Minibinder edits against an amidophosphoribosyltransferase from Lactobacillaceae

Target sequence: MRWGDAWVNHAIFPYDAVLKAYMQQYKFQGDYRLRVVMQPYIRRALARETYDVLVPIPVTAGTWLTRGFNQVTGWLTDQPFQQVLTVDDAHKPRPQSSKTRQERLRSPQPFQLAPAAEKILPNQHVLLLDDVYTTGRTLRHAAAQIYLGGAKAVTSLTLAR

Starting binder sequence: SEKAKLVKQLEVIAKNWNRSKDRYQRAKRRLAEDDDEEDEEEIERSLDLMAKDMRKALKLAQKLRDSGEPQIVQKVLDKFLDKMLQ

Predicted starting complex, target first:
């Protein structure tokens, strides 16, 4: 059992108004050049982490088509990472507005292991990298897949919490 | 006071950020209509200014957090967010 008891998430910043303003412009308005703001902070934080494999949280193909980049990998410069997770595109039915809050909270596992995971994950300590930790749902779902891939430990680093 | 100085500095940063964002968006719109090297340079300059202002804001927010009452700090930062999202 890895989740809930021994889980360690480190966050670089509090998710305050300054971080919200940054994320609004960078992630939601899609200003890729603003990735450089956080690159030195991510580099410094990663240098203090102990891990075997760095795994950024992926974006859907739909997000890639509309925004054109993964906001998490945009913060990486020369740090090696592995793309061992994929995430399903949102289907194009009506938005989630027709679901209750509780139905949204019980949404199924969004991540799948990429084919490369079989060679990469066994017996590794994986560090997940994501933008904002709120409930931990995204990281919990990702960690479940990483453990299914054979990893021995999972921790996480986020820009904000 | 020192808190008032930090608050004033954040307000200046928000103003500068919005000016640079407006420059960026106007240059981006012009570039989409007419491919012009000057608009590409303006995009780069305005984004660089925005990035520098955001890093200054991050440092000042931390100083304000370190020096103030949590509820007052939250109110100040919320006002800053409102100005940034104009």
């Amino acid at each position: 059992m890895r989740w809930g008891d021994a889980w360690v998430n480190h966050a670089i910043f509090p998710y305050d108004a300054v971080l919200k303003a940054y994320m609004q412009q960078y992630k939601f308005q899609g200003d890729y050049r603003l990735r450089v703001v956080m690159q030195p902070y991510i580099r410094r934080a990663l240098a203090r982490e102990t891990y075997d494999v760095l795994v950024p949280i992926p974006v859907t193909a739909g997000t890639w088509l509309t925004r054109g980049f993964n906001q998490v990998t945009g913060w990486l410069t020369d740090q090696p990472f592995q793309q061992v997770l994929t995430v399903d595109d949102a289907h194009k039915p009506r938005p989630q507005s027709s679901k209750t809050r509780q139905e949204r909270l019980r949404s199924p596992q969004p991540f799948q292991l990429a084919p490369a995971a079989e060679k990469i994950l066994p017996n590794q300590h994986v560090l997940l990298l994501d933008d904002v930790y709120t409930t931990g749902r995204t990281l919990r779902h990702a960690a479940a897949q990483i453990y299914l891939g054979g990893a021995k430990a999972v921790t996480s680093l986020t820009l904000a919490r | 006071s020192e808190k008032a100085k930090l608050v004033k500095q954040l307000e200046v940063i928000a103003k500068n950020w919005n000016r640079s964002k407006d420059r960026y968006q106007r240059a981006k719109r012009r570039l989409a209509e007419d491919d012009d090297e000057e608009d590409e340079e303006e995009i780069e300059r305005s984004l660089d200014l925005m990035a520098k202002d955001m890093r200054k804001a991050l440092k000042l927010a931390q100083k304000l957090r370190d020096s103030g009452e949590p509820q007052i700090v939250q109110k100040v930062l919320d006002k800053f967010l409102d100005k940034m999202l104009q």

All structures and outcomes here were computed, and none has been checked by experiment.

1. Mutant p.Arg65Met + p.Leu85Phe was predicted to fall far short of its parent, the starting binder. Arg65, in helix 2, had lain against target Pro14 and formed a salt bridge with target Asp16, while Leu85, in the C-terminal tail, had touched target Gln24. The mutant could not be placed reliably on the target. Methionine cannot form that salt bridge, but the bulkier phenylalanine may also have been responsible.

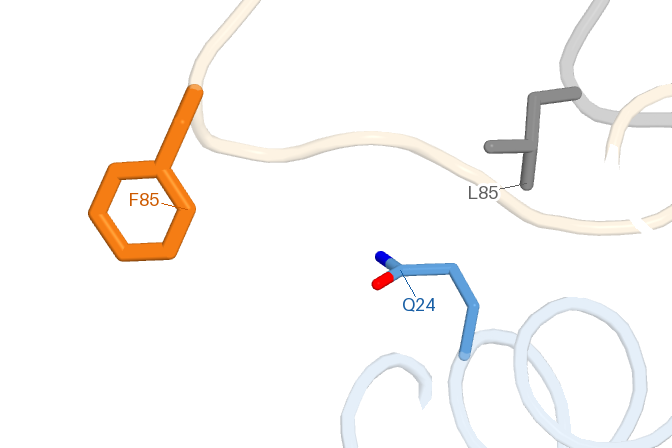
Edit p.Leu85Phe laid onto the parent's pose near target Gln24, with the old side chain gray, the new one orange and target residues blue. Here and below, any dashes link polar atoms that lie close in one sampled model; the text goes by what most predictions agree on, which may be fewer bonds.

2. With p.Asp78Phe, predicted binding was diminished. Asp78, in helix 3, had only grazed target Ala17, and the mutant's placement was uncertain. So faint a contact did little to explain the loss, though a large ring may have been awkward at the interface's edge.

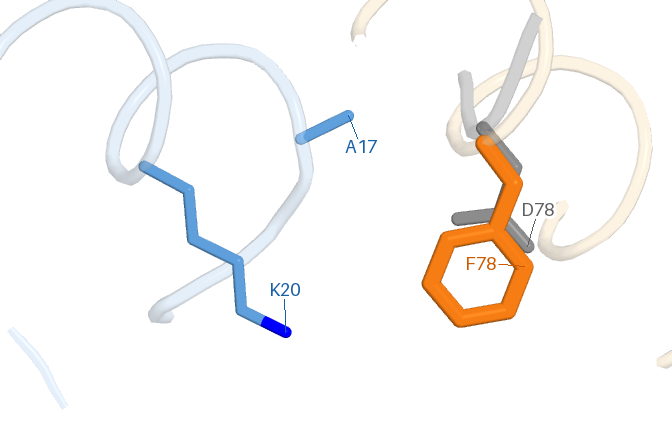
Edit p.Asp78Phe near target Ala17 and Lys20.

3. The p.Leu81Val mutant was expected to bind less avidly than the parent. Leu81, in helix 3, had rested on target Ala17 and Ala21, but valine gave no dependable binding geometry. Being shorter and less suited to helices, it may have covered these small side chains poorly.

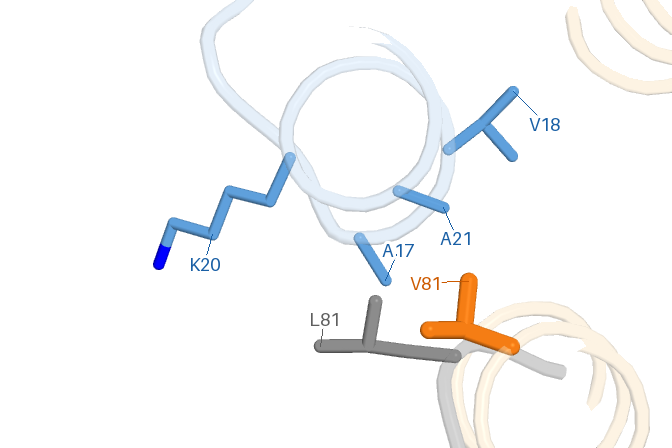
Edit p.Leu81Val near target Ala17, Val18, Lys20 and Ala21.

4. The binder with p.Trp17Gln was a far weaker predicted hit than the parent. Trp17, in helix 1, had leaned against target Gln25, and without it the model settled on no clear complex. Glutamine probably could not replace the ring's broad, flat surface.

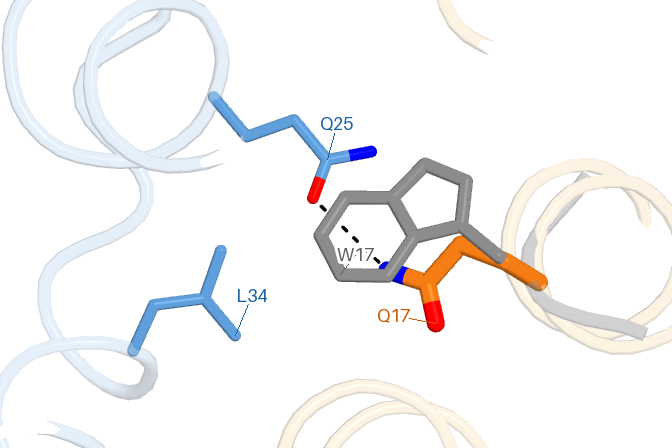
Edit p.Trp17Gln near target Gln25 and Leu34.

5. When p.Leu81Met was made, modelled binding was worse. Met81 kept the contact with target Ala17 but lost target Ala21, which binder Leu85 now touched. As valine had also fared worse, this site seemed to need leucine's shape as well as its hydrophobicity.

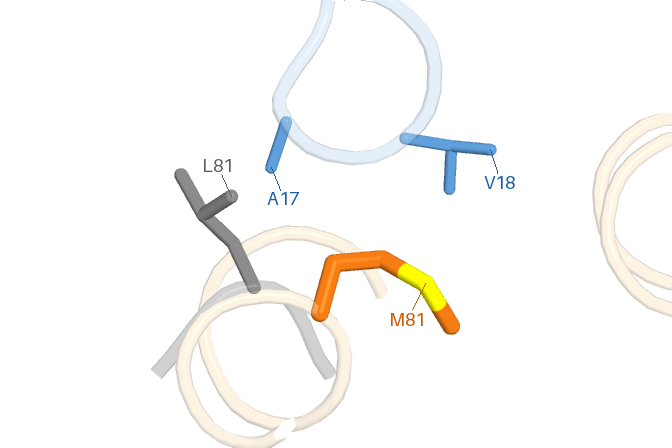
Edit p.Leu81Met near target Ala17 and Val18, with the parent laid onto the new pose.

6. According to the prediction, p.Leu77Phe made the binder far better at holding the target. Leu77, in helix 3, had met only target Asp16, whereas Phe77 covered target Ala17, Val18 and Ala21. This nonpolar patch plausibly suited a hydrophobic side chain better than the carboxylate had. Binder Arg55 lost its hydrogen bond to the target Val37 backbone, and binder Phe80 lost touch with target Val18. The mutant became the parent.

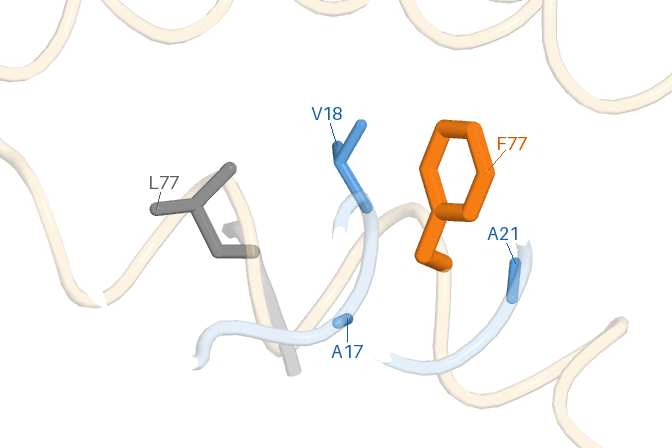
Edit p.Leu77Phe near target Ala17, Val18 and Ala21, with the previous parent laid onto the new pose.

7. On assessment, p.Met54Phe underperformed the parent by a wide predicted margin. Met54, in helix 2, had nestled among target Val18, Ala21, Tyr22 and Val37, and the mutant found no convincing placement. A flexible chain can adapt to such a recess, where a rigid ring probably did not fit.

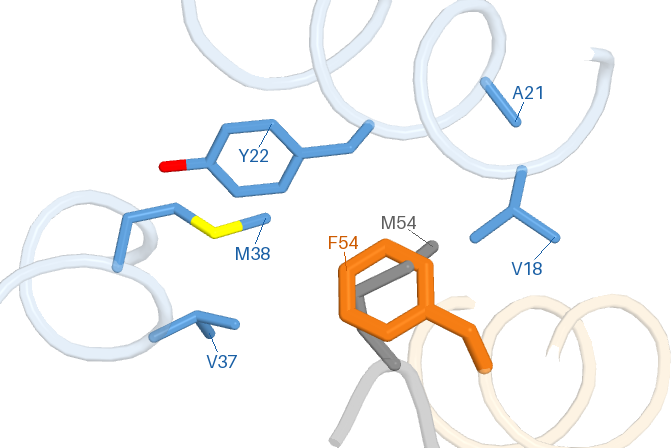
Edit p.Met54Phe near target Val18, Ala21, Tyr22, Val37 and Met38.

8. In mutant p.Asp82Glu, computed binding was greatly diminished. Neither residue at this helix 3 position touched the target consistently, and the charge was unchanged. The contacts left the result unexplained.

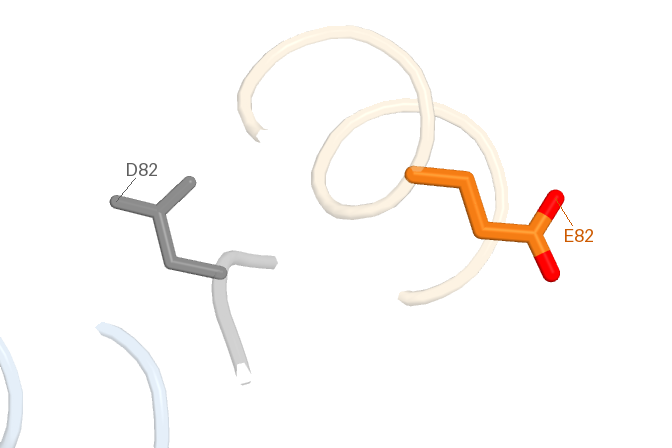
Edit p.Asp82Glu, with the parent laid onto the new pose and no target residue close enough to draw.

9. The p.Met84Trp mutant was predicted to bind less avidly than the parent. Met84, in helix 3, had touched target Ala21 in the starting binder but had no lasting contact in this parent. Tryptophan gained none, and the reason for the decline was unclear.

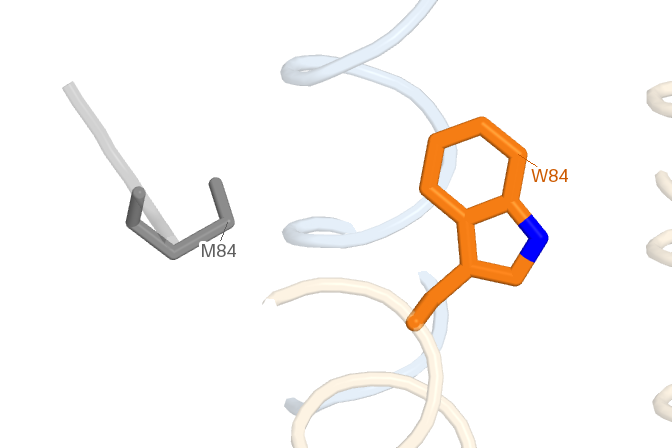
Edit p.Met84Trp, with the parent laid onto the new pose and no target residue within drawing range.

10. The binder with p.Tyr24Lys was a stronger predicted hit than the parent. Tyr24, in helix 1, had touched and hydrogen-bonded to target Asp31. Lys24 stayed against that residue, formed a salt bridge with it and hydrogen-bonded to target Gln25. Binder Lys28 also paired with target Asp31, while binder Arg55 came away from target Val37. Positive charge apparently suited this acidic loop residue, and the edit was carried forward.

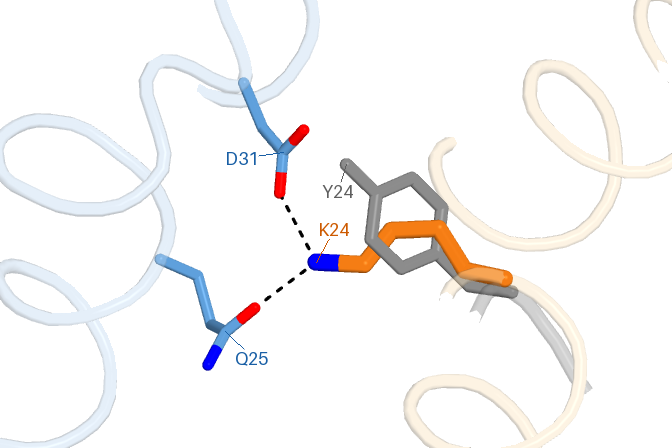
Edit p.Tyr24Lys near target Gln25 and Asp31.

11. Once p.Trp17Leu was made, the binder was expected to bind far worse. Trp17 had spanned target Ala21 and Gln25, and leucine left the complex poorly defined. Polar and aliphatic replacements had now both fared badly, suggesting that the ring's size and shape mattered.

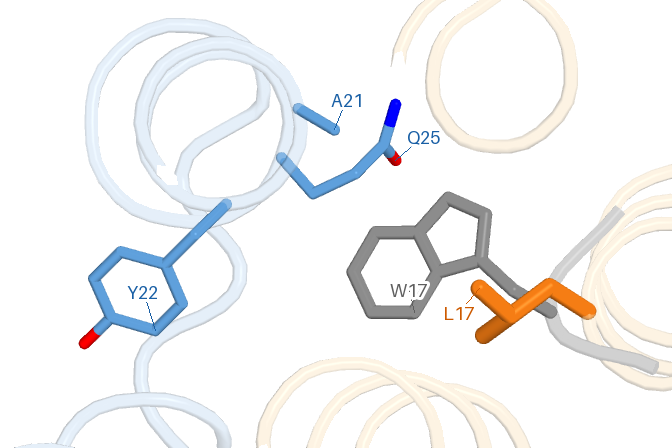
Edit p.Trp17Leu laid onto the parent's pose near target Ala21, Tyr22 and Gln25.

12. By prediction, p.Phe77Gln + p.Phe80Leu made the binder better at holding the target. In this parent, Phe77 had touched target Asp16, Ala17 and Val18, and Phe80, also in helix 3, again met target Val18. Gln77 lay against target Asp16, hydrogen-bonding to it and to the target Ala17 backbone, while Leu80 merely brushed target Ala17 and Val18. Binder Ala57 now reached target Val18, and binder Leu85 reached target Lys20 and Ala21.

Position 77 thus seemed able to use either nonpolar coverage or hydrogen bonds, and smaller side chains may have let the surfaces settle closer. Neither edit could be credited alone, and both passed into the new parent.

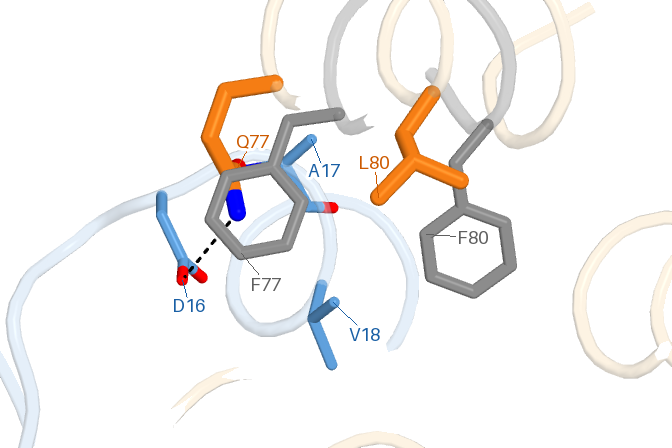
Edits p.Phe77Gln + p.Phe80Leu near target Asp16, Ala17 and Val18.

13. When assessed, p.Lys3Ala + p.Asp22Arg performed much like the parent in the model. Neither helix 1 position engaged the target steadily, before or after, which probably explained the tolerance. Binder Gln77 lost its hydrogen bond to target Asp16 without evident cost. The parent was retained.

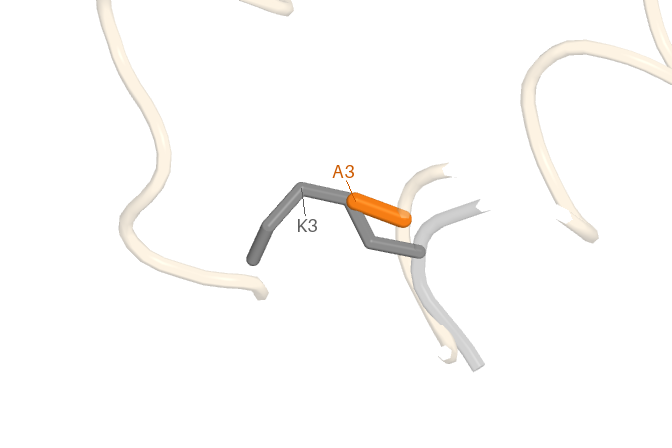
Edit p.Lys3Ala, with no target residue near enough to draw.

14. For mutant p.Ala57Asn, predicted binding was sharply diminished. Ala57, in helix 2, had sat against target Val18, and the mutant had no trustworthy pose. An amide pressed against a hydrophobic side chain would probably lose its water without gaining a hydrogen-bond partner.

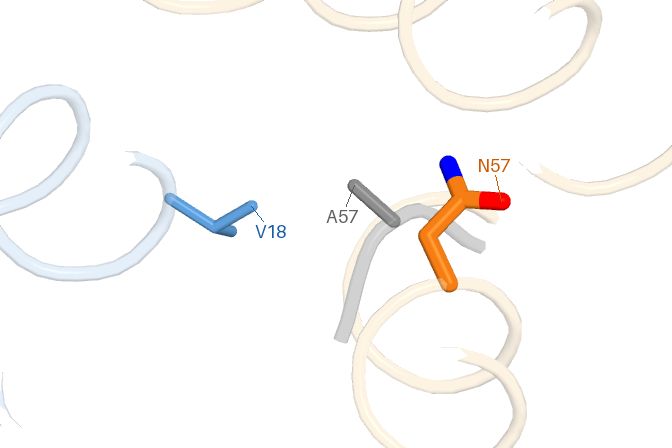
Edit p.Ala57Asn near target Val18.

15. The p.Ala57Ile + p.Leu85Asp mutant was expected to bind less avidly than the parent. Ile57 still touched target Val18, but Asp85 gave up leucine's contacts with target Lys20, Ala21 and Gln24. Binder Asp48 gained contact with target Arg33. However, binder Trp17 left target Ala21, binder Leu58 left target Val18, and binder Gln77 lost its hydrogen bond to the target Ala17 backbone. Crowding at position 57, lost nonpolar contact at position 85, or both could have been responsible.

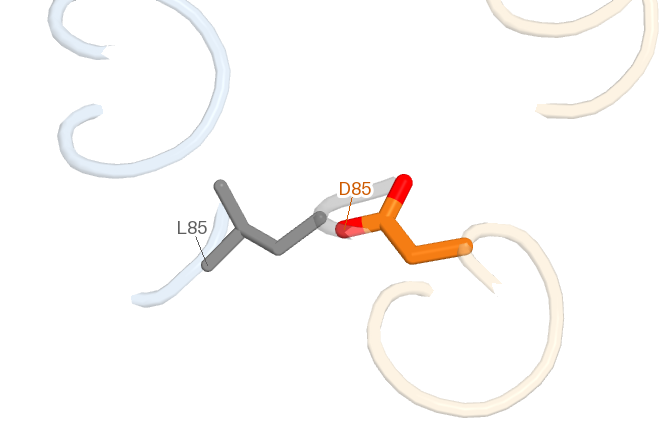
Edit p.Leu85Asp, with the parent laid onto the new pose and no target residue close enough to draw.

16. The binder with p.Glu44Asn was a predicted hit comparable to the parent. Both residues at this helix 2 position lay against target Arg33. Glu44 had formed no salt bridge there, so its charge was probably dispensable. The edit was not kept.

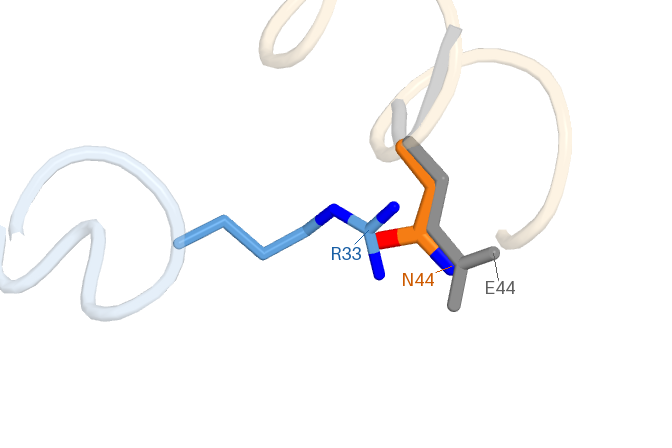
Edit p.Glu44Asn near target Arg33.

17. With p.Ala51Phe in place, modelled binding was far worse. Ala51, in helix 2, had lightly touched target Leu34, Val36 and Val37, and the mutant could not be positioned with confidence. These neighbours were hydrophobic, but there was probably too little room for a ring.

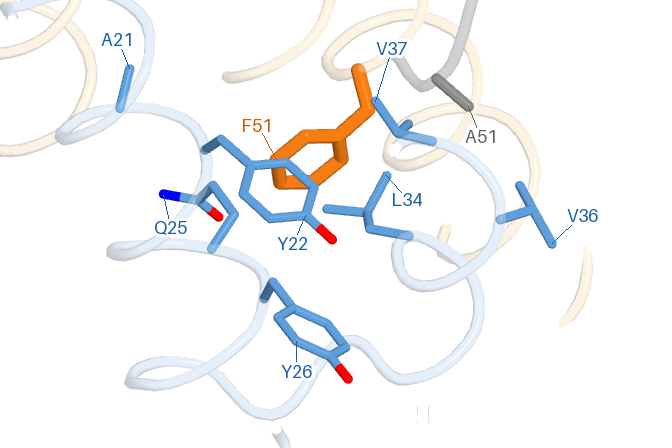
Edit p.Ala51Phe laid onto the parent's pose near target Ala21, Tyr22, Gln25, Tyr26, Leu34, Val36 and Val37.

The best design was mutant 12, which differed from the start by p.Tyr24Lys + p.Leu77Gln + p.Phe80Leu. It was predicted to bind far better than the starting binder, with a confidently modelled interface.

Final binder sequence: SEKAKLVKQLEVIAKNWNRSKDRKQRAKRRLAEDDDEEDEEEIERSLDLMAKDMRKALKLAQKLRDSGEPQIVQKVQDKLLDKMLQ

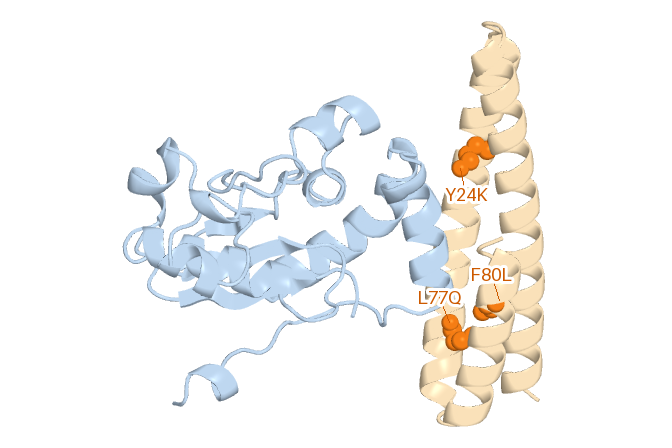
The final complex, with the target pale blue, the binder pale orange and side chains that differ from the start as orange spheres.

Against this target, the predictions favored a closely fitted hydrophobic centre. Flexible binder Met54 met target Val18, Tyr22 and Val37, with small alanines nearby at binder positions 51 and 57. Binder Leu58, never edited, covered target Phe13, Val18, Met38 and Tyr41. The target helix running from Ala17 to Gln25 was best served by a broad tryptophan ring at binder position 17 and leucine at 81. Binder Leu85 also lay along it, though that position was never edited alone.

Around this centre, the predictions favored complementary polar groups, most clearly binder Lys24, joined by Lys28, at target Asp31. Binder Gln77, introduced together with Leu80, offered hydrogen bonds to target Asp16 and the Ala17 backbone. Salt bridges from binder Arg65 to target Asp16 and from binder Asp48 to target Arg33 were present, but their separate worth was untested. Binder positions 3, 22 and 44 tolerated the changes tried.

The predictions argued against new aromatic bulk at binder positions 51, 54, 78 and 84, a polar amide at 57, and the smaller or reshaped side chains tried at 17 and 81. They also favored keeping binder Asp82, where even a conservative edit without steady target contact was costly.